# Side chains at the interface of a minibinder and a bacterial enzyme

The target, a probable molybdenum cofactor guanylyltransferase from bacteria: MTGIVLAGGKSQRMGEGKASLKIGRKQVIEIILEKLRVTFDDVLIVGNSNFICPLSEEGILADMIPGKGPLGGIYTGLLNSKSEYNFFCACDMPFLDIDLLKFIISEIDGSDAVIPMVRGFVEPLHAIYSKRCLPAVKNCLENEDLRIKSFFSKVKCKYIPENKIKRYDPSLLSFLNLNTPETVELVRNLLPSLH

The starting binder, an 89-residue minibinder: QAEQEFMNEMQLLFLMLQQRYKRRDDRDSDNEREIRAIVAEAEDAKGDGKKRKKSRKKLKKKFRSVGGSDEELDEAMSDYKQRLKAALQ

Modelled complex:
């Protein structure tokens, strides 16, 4: 099974993009990759050609359809993965919980997608998609419907309810985005208190 | 130390609110501008306990309006510190 990080996007606010944001000495993407390597047999990064692989030569895939947002990245990852089922995450969620990931994997039941529900909303960039999603994803891209969840009605989705998620992550911090200047300031302010 | 703990709480509140607004399609510029302004007020009010307490009340009120609770925040702050410490190793 393959873990895939979506590292595409504009770098206007941070200069080098979200993937270069740091917690102490580590980039956020480094932290994510460490957790994916422990959990999955293969790890891929989907991003622009200018992305930095911080510590190793991961399989970096150029986004095959630039400017199509995260849905384009899902298409690229599914098309190029050797695995039927693939975990997708954003590059700005460094607090992935390995036990929660293992639980989400255990919920694969032949559905085309396995998607957490948190506070009544889907978490589409913390989810499992099969290659069987490819026709539906491609169709949405061709019709310029670029919302990540645009294809969910066209495939068999399993939704994991919040109460099952909270058994492994009671505070739901796995889904916290650390991708803005306020995020950087928060990390800077916490570092002295963690010594 | 107390100064640092206060700002850590305010910034975690900001992040949890921002995520909730994103999820609710309430991500219009008004909601995000407002919570940014409250955090900026708190930063500018360094050394003024009254102003900082007021800013925290404003953010906590907004957090409750989207289904958040003080207990949720306390639990999240403890877990957040633990996850940051682990990430720094």
């Amino acid at each position: 099974m393959t873990g895939i990080v979506l590292a595409g996007g504009k770098s206007q606010r941070m200069g080098e993009g979200k993937a270069s944001l740091k917690i102490g000495r580590k980039q956020v993407i480094e932290i994510i990759l460490e957790k994916l390597r422990v959990t999955f047999d293969d790890v891929l990064i989907v991003g622009n050609s200018n992305f930095i692989c911080p510590l190793s030569e991961e399989g970096i895939l150029a986004d095959m359809i630039p400017g199509k947002g995260p849905l384009g990245g899902i298409y690229t990852g599914l098309l190029n993965s050797k695995s039927e089922y693939n975990f997708f995450c954003a590059c700005d969620m460094p607090f992935l919980d390995i036990d929660l990931l293992k639980f989400i994997i255990s919920e694969i039941d032949g559905s085309d997608a396995v998607i957490p529900m948190v506070r009544g909303f889907v978490e589409p960039l913390h989810a499992i998609y099969s290659k069987r999603c490819l026709p539906a994803v491609k169709n949405c891209l061709e019709n310029e419907d670029l919302r990540i969840k645009s294809f969910f009605s066209k495939v068999k989705c399993k939704y994991i309810p919040e109460n099952k998620i909270k058994r492994y992550d009671p505070s739901l911090l796995s889904f916290l985005n650390l991708n803005t200047p306020e995020t950087v300031e928060l990390v800077r302010n916490l570092l002295p208190s963690l010594h | 130390q107390a100064e640092q703990e206060f700002m850590n709480e305010m910034q975690l509140l900001f992040l949890m609110l921002q995520q909730r607004y994103k999820r609710r399609d309430d991500r219009d510029s008004d909601n995000e501008r407002e919570i940014r302004a409250i955090v900026a007020e708190a930063e500018d009010a360094k050394g003024d306990g009254k102003k900082r307490k007021k800013s925290r009340k404003k953010l906590k009120k907004k957090f409750r309006s989207v289904g958040g609770s003080d207990e949720e925040l306390d639990e999240a702050m403890s877990d957040y510190k633990q996850r940051l410490k682990a990430a720094l190793q």

The site combined hydrophobic target residues, including I23, I31, F95, L186 and L190, with charged ones such as R119, E123 and E182. The binder met it mainly through helices 1 and 4. All structures and binding effects here were computed rather than measured. Each mutant was built on, and compared with, the best design so far, called the reference.

## 1. K85->I

K85->I in the binder likely made it a better binder than the starting design. On helix 4, lysine had only grazed target L194, whereas isoleucine rested against it. A branched hydrocarbon probably suited that leucine better than a flexible, charged chain. This mutant became the reference.

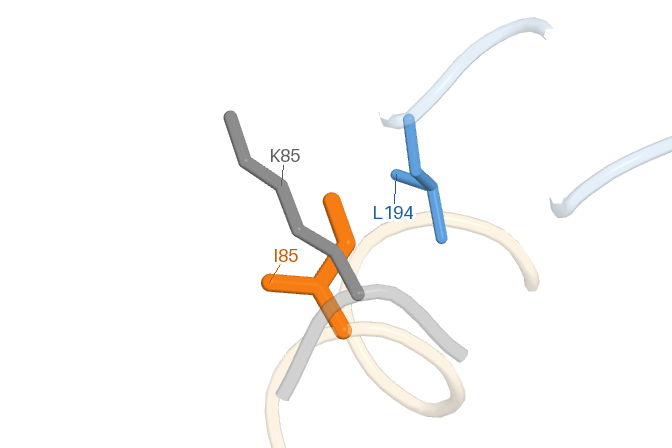
K85->I beside target L194, with the old side chain gray, the new one orange and target residues blue. Dashes in these pictures mark polar contacts in a single prediction; the description keeps to bonds found in a majority of the models.

## 2. Q19->L

With Q19->L introduced, predicted affinity fell sharply. The glutamine, on helix 1, had hydrogen-bonded to target N177 and the backbone of F175. Leucine's side chain can make neither bond, a plausible cause, although the mutant could not be placed reliably on the target. Q19 stayed.

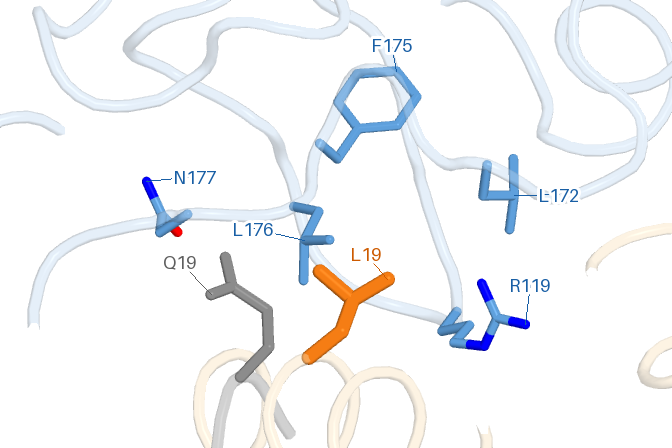
Q19->L near target F175, L176 and N177.

## 3. Q11->Y

Once Q11->Y was adopted, the target was predicted to be held more tightly. Glutamine on helix 1 had lain against target E185 and L186, and tyrosine extended the contact to E182. Its ring probably covered more of the leucine and the glutamates' carbon stems. The substitution was carried forward.

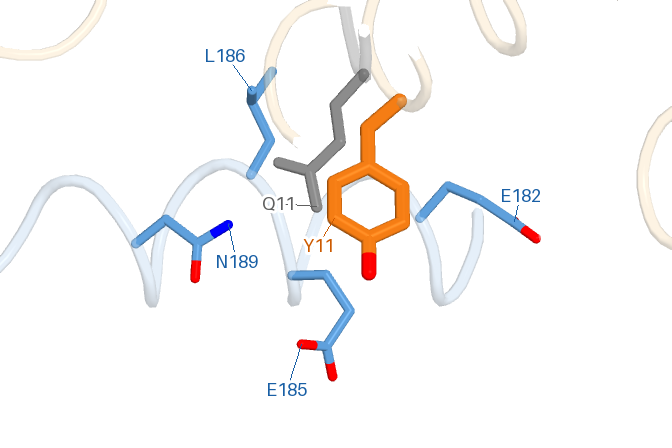
Q11->Y with target E182, E185 and L186.

## 4. R23->F

After R23->F, affinity for the target probably decreased greatly. This helix 1 arginine had lain against target F121, formed a salt bridge with E123, and hydrogen-bonded to N177 and the F175 backbone. Phenylalanine merely brushed V122 and E123, suggesting that a nonpolar ring could not replace that polar network. The reference was unchanged.

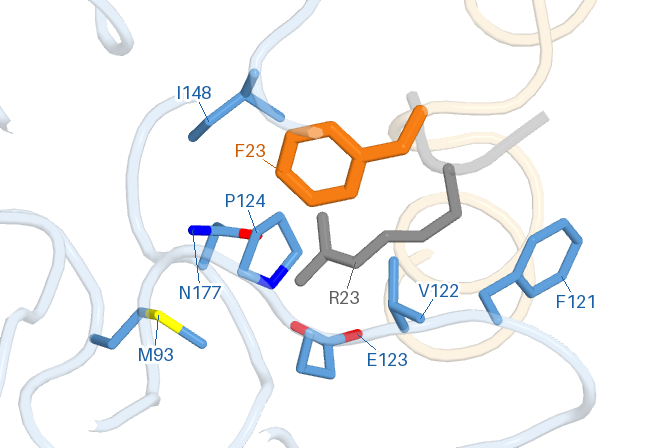
R23->F among target F121, V122, E123 and N177.

## 5. Q4->W and Q89->M

Together, Q4->W and Q89->M likely made a far poorer binder than the reference. Q4, early in helix 1, had hydrogen-bonded to the backbone of target N189, while the terminal Q89 had skimmed target K26. Neither replacement found a lasting partner, and binder R23 lost its bond to the target's F175 backbone. The loss could not be assigned to either substitution, and both were dropped.

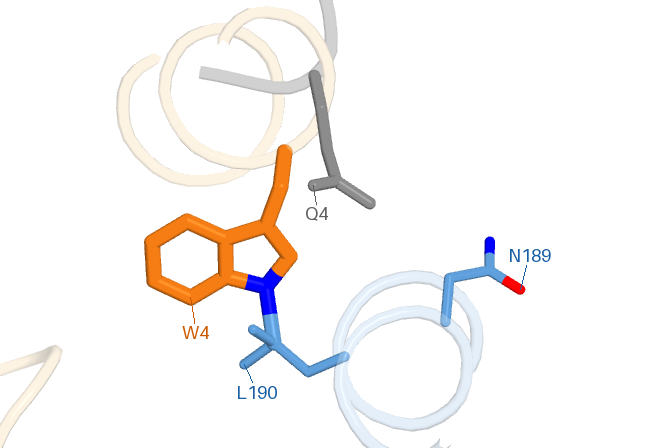
Q4->W near target N189 and L190.

## 6. L88->F

With L88->F in place, computed affinity rose. At the end of helix 4, leucine had touched target I23 and G24. Phenylalanine kept I23 and reached V28, I31 and P94, so the larger ring appeared to fill this hydrophobic patch more fully. The mutant became the reference.

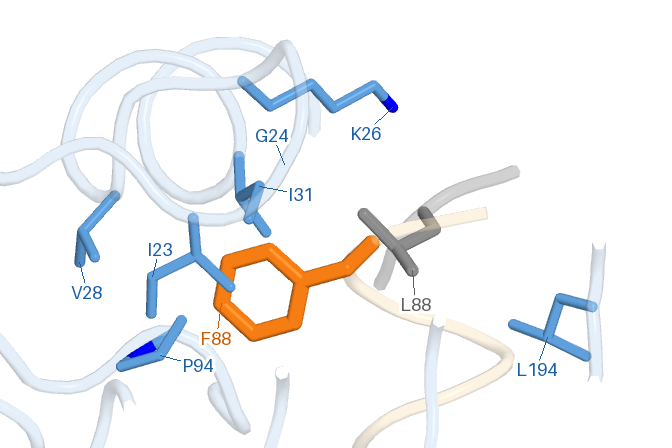
L88->F among target I23, V28, I31 and P94.

## 7. R23->H and E75->R

With R23->H and E75->R adopted, the modelled hold on the target was much weaker. Histidine still met target F121 but lost arginine's salt bridge and hydrogen bonds, perhaps because it is shorter and mostly uncharged. On helix 4, E75 had paired with target K166 and touched S171, while its replacement made no stable contact. Either change could have contributed, and neither was kept.

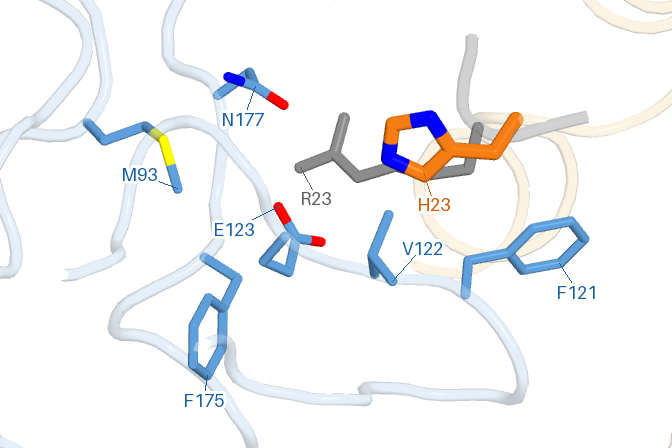
R23->H near target F121, E123, F175 and N177.

## 8. N8->A and Y80->T

Following N8->A and Y80->T, affinity probably increased. On helix 1, alanine traded asparagine's hydrogen bond to target N189 and contact with L186 for packing against N189 and L190. On helix 4, threonine met target F95 and L190, where tyrosine had met L186. Smaller side chains may have let the helices settle more comfortably, but neither substitution was tested alone. Both were carried forward.

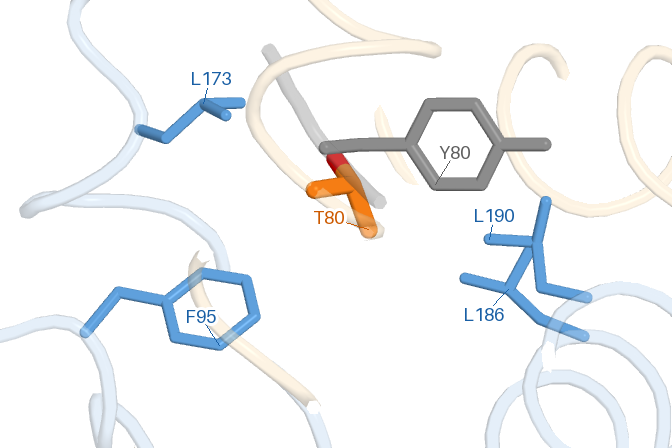
Y80->T with target F95, L186 and L190.

## 9. Q19->L

Q19->L, now on the updated reference, likely gave a far poorer binder. Leucine touched target L173 and L176 but lacked glutamine's hydrogen bond to the F175 backbone. The binder shifted, pulling its Q4 and A8 away from target N189. Hydrophobic contact apparently could not stand in for a polar side chain here, and Q19 was retained.

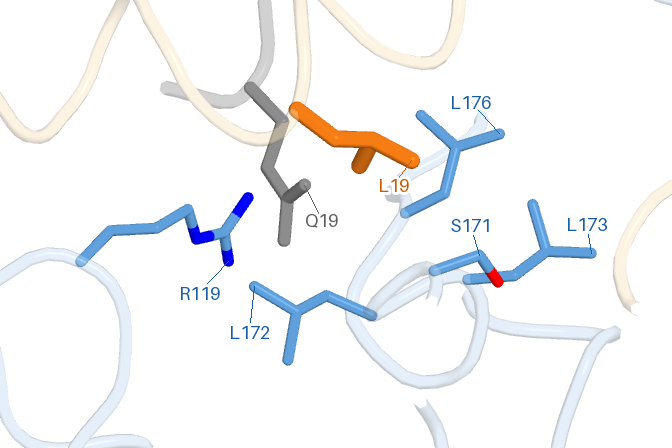
Q19->L near target L173 and L176, with the old binder laid onto the new pose.

## 10. E75->R

With E75->R introduced alone, predicted affinity held steady. Both side chains only grazed target S171, which probably explained why reversing the charge mattered so little. This pointed toward R23->H as the problem in mutant 7, though E75 had still paired with target K166 in that earlier reference. The substitution was not kept.

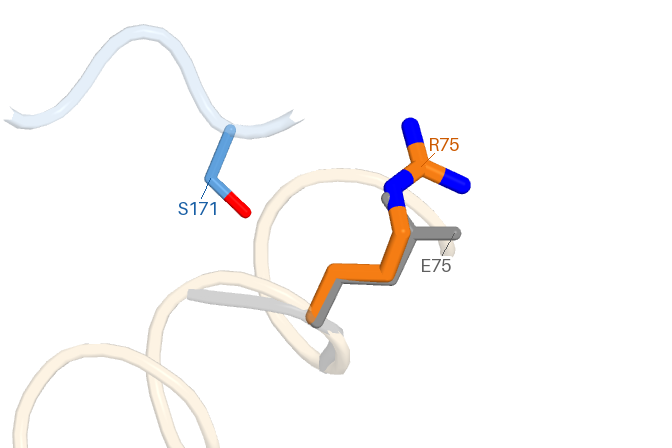
E75->R beside target S171.

## 11. Q19->L and R23->H

When Q19->L and R23->H were combined, the target was expected to be held far more weakly. Leucine lay against target L172, F175 and L176. Histidine touched F121 and hydrogen-bonded to E123, but the salt bridge, the bond to N177 and both bonds to the F175 backbone were gone, and the binder shifted. Since Q19->L alone had already done badly, histidine's share was unclear. The reference stood.

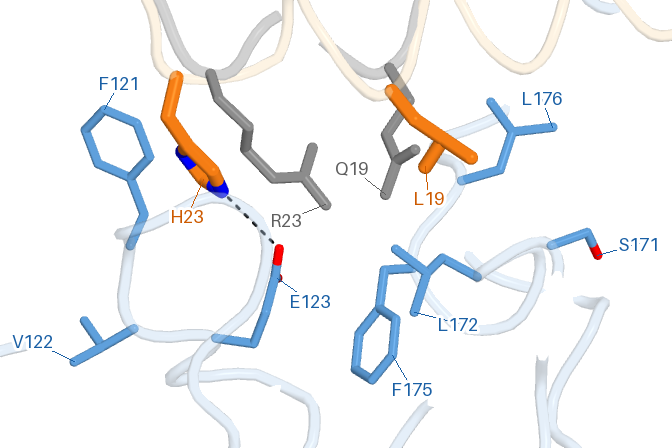
Q19->L and R23->H near target F121, E123, F175 and L176, with the old binder laid onto the new pose.

## 12. A87->Q

After A87->Q, affinity probably stayed put. Alanine on helix 4 had touched target I31, whereas glutamine hydrogen-bonded to K35. Binder K81 and L84 also lost some hydrophobic contacts, so gains and losses may have cancelled. A87 remained.

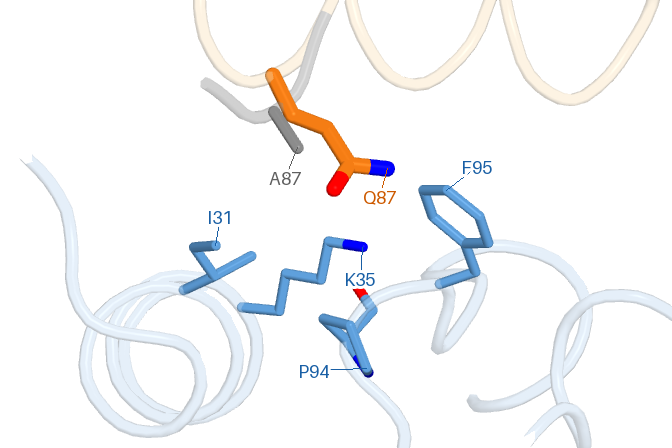
A87->Q with target I31 and K35.

## 13. L84->V

L84->V likely left the binder on par with the reference. Valine on helix 4 kept target F95, V187 and L191 and exchanged I23 for L190, suggesting that either aliphatic side chain suited this patch. The binder shifted, and its Q19 hydrogen-bonded to target R119 instead of F175, so the F175 bond itself seemed replaceable. L84 was kept.

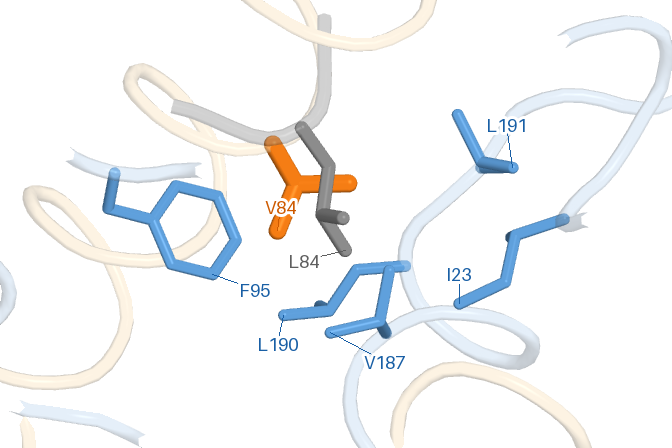
L84->V among target I23, F95, V187, L190 and L191.

## 14. Y11->D

With Y11->D introduced, computed affinity dropped steeply. Tyrosine had covered target E182, E185 and L186. No dependable pose emerged for the mutant, but aspartate would remove the ring and put negative charge near two glutamates, both plausible penalties. Y11 stayed.

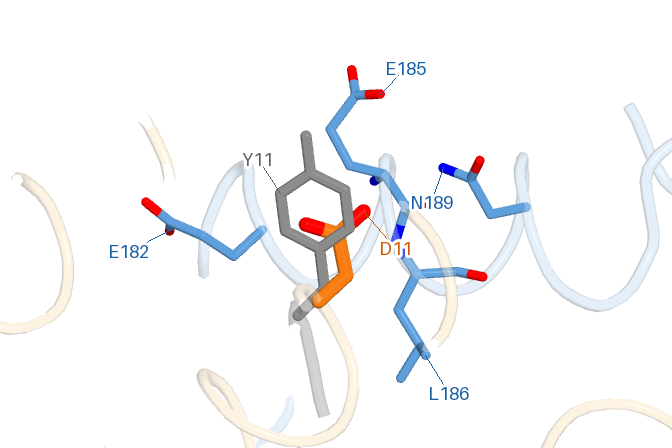
Y11->D near target E182, E185 and L186, with the mutant laid onto the earlier design's pose.

## 15. F88->Y

Once F88->Y was adopted, the predicted hold on the target was far weaker. Phenylalanine had nestled among target I23, K26, I31 and P94, but tyrosine lay against G24 and H195 instead. The hydrophobic patch probably could not accommodate the added hydroxyl. Binder R23 also lost its hydrogen bonds to target F175 and N177. F88 was retained.

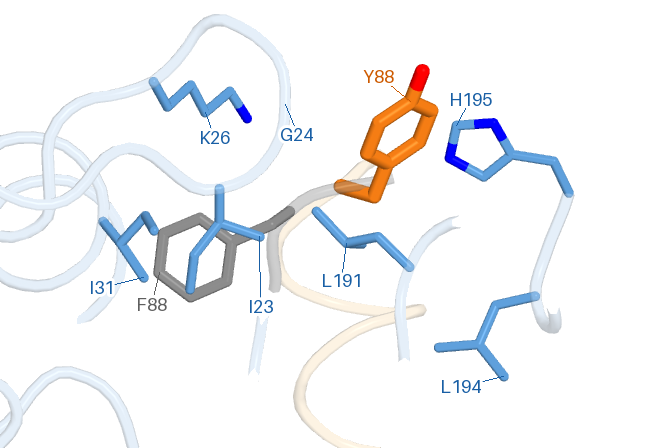
F88->Y with target I23, G24, I31 and H195.

## 16. Y11->W

Following Y11->W, affinity was probably unchanged. Tryptophan covered the same target residues as tyrosine: E182, E185 and L186. Either aromatic ring seemed sufficient, with no evident benefit from extra bulk. The reference was kept.

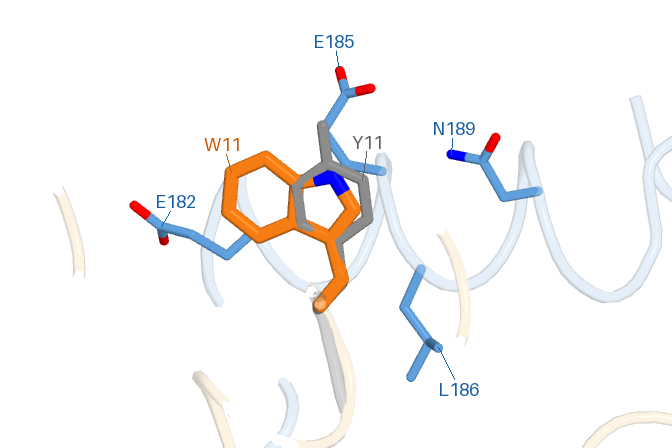
Y11->W with target E182, E185 and L186.

## The final design and the target's preferences

The best design was mutant 8, carrying N8->A, Q11->Y, Y80->T, K85->I and L88->F. Its interface was modelled with confidence, and it was predicted to bind far better than the starting design.

Its sequence: QAEQEFMAEMYLLFLMLQQRYKRRDDRDSDNEREIRAIVAEAEDAKGDGKKRKKSRKKLKKKFRSVGGSDEELDEAMSDTKQRLIAAFQ

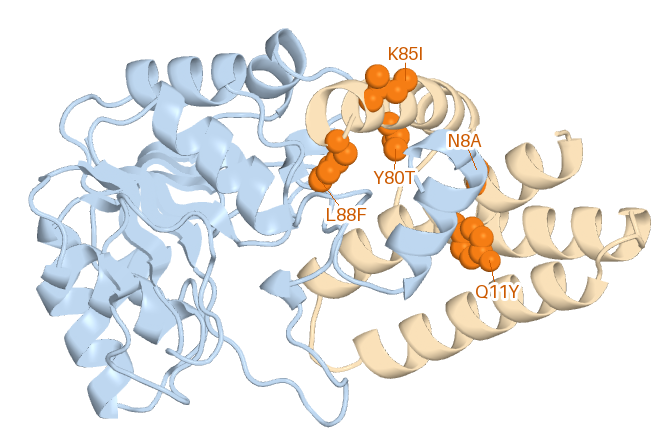
The whole final complex, with the target pale blue, the binder pale orange and side chains that differ from the start as orange spheres.

On binder helix 1, the predictions favored an aromatic residue at position 11 over target E182, E185 and L186. They also favored keeping Q19 and R23, whose polar side chains met the target's F175 backbone, with R23 also reaching E123 and N177.

On helix 4, they favored hydrophobic residues: phenylalanine at 88 against target I23, I31 and P94, isoleucine at 85 near L191 and L194, and leucine or valine at 84 against F95. The small binder residues A8 and T80, both beside target L190, were supported only as a pair. Binder positions 75 and 87 tolerated the substitutions tried singly.

The predictions argued against aspartate at binder position 11, leucine at 19, phenylalanine or probably histidine at 23, tyrosine at 88, and the combination of W4 and M89.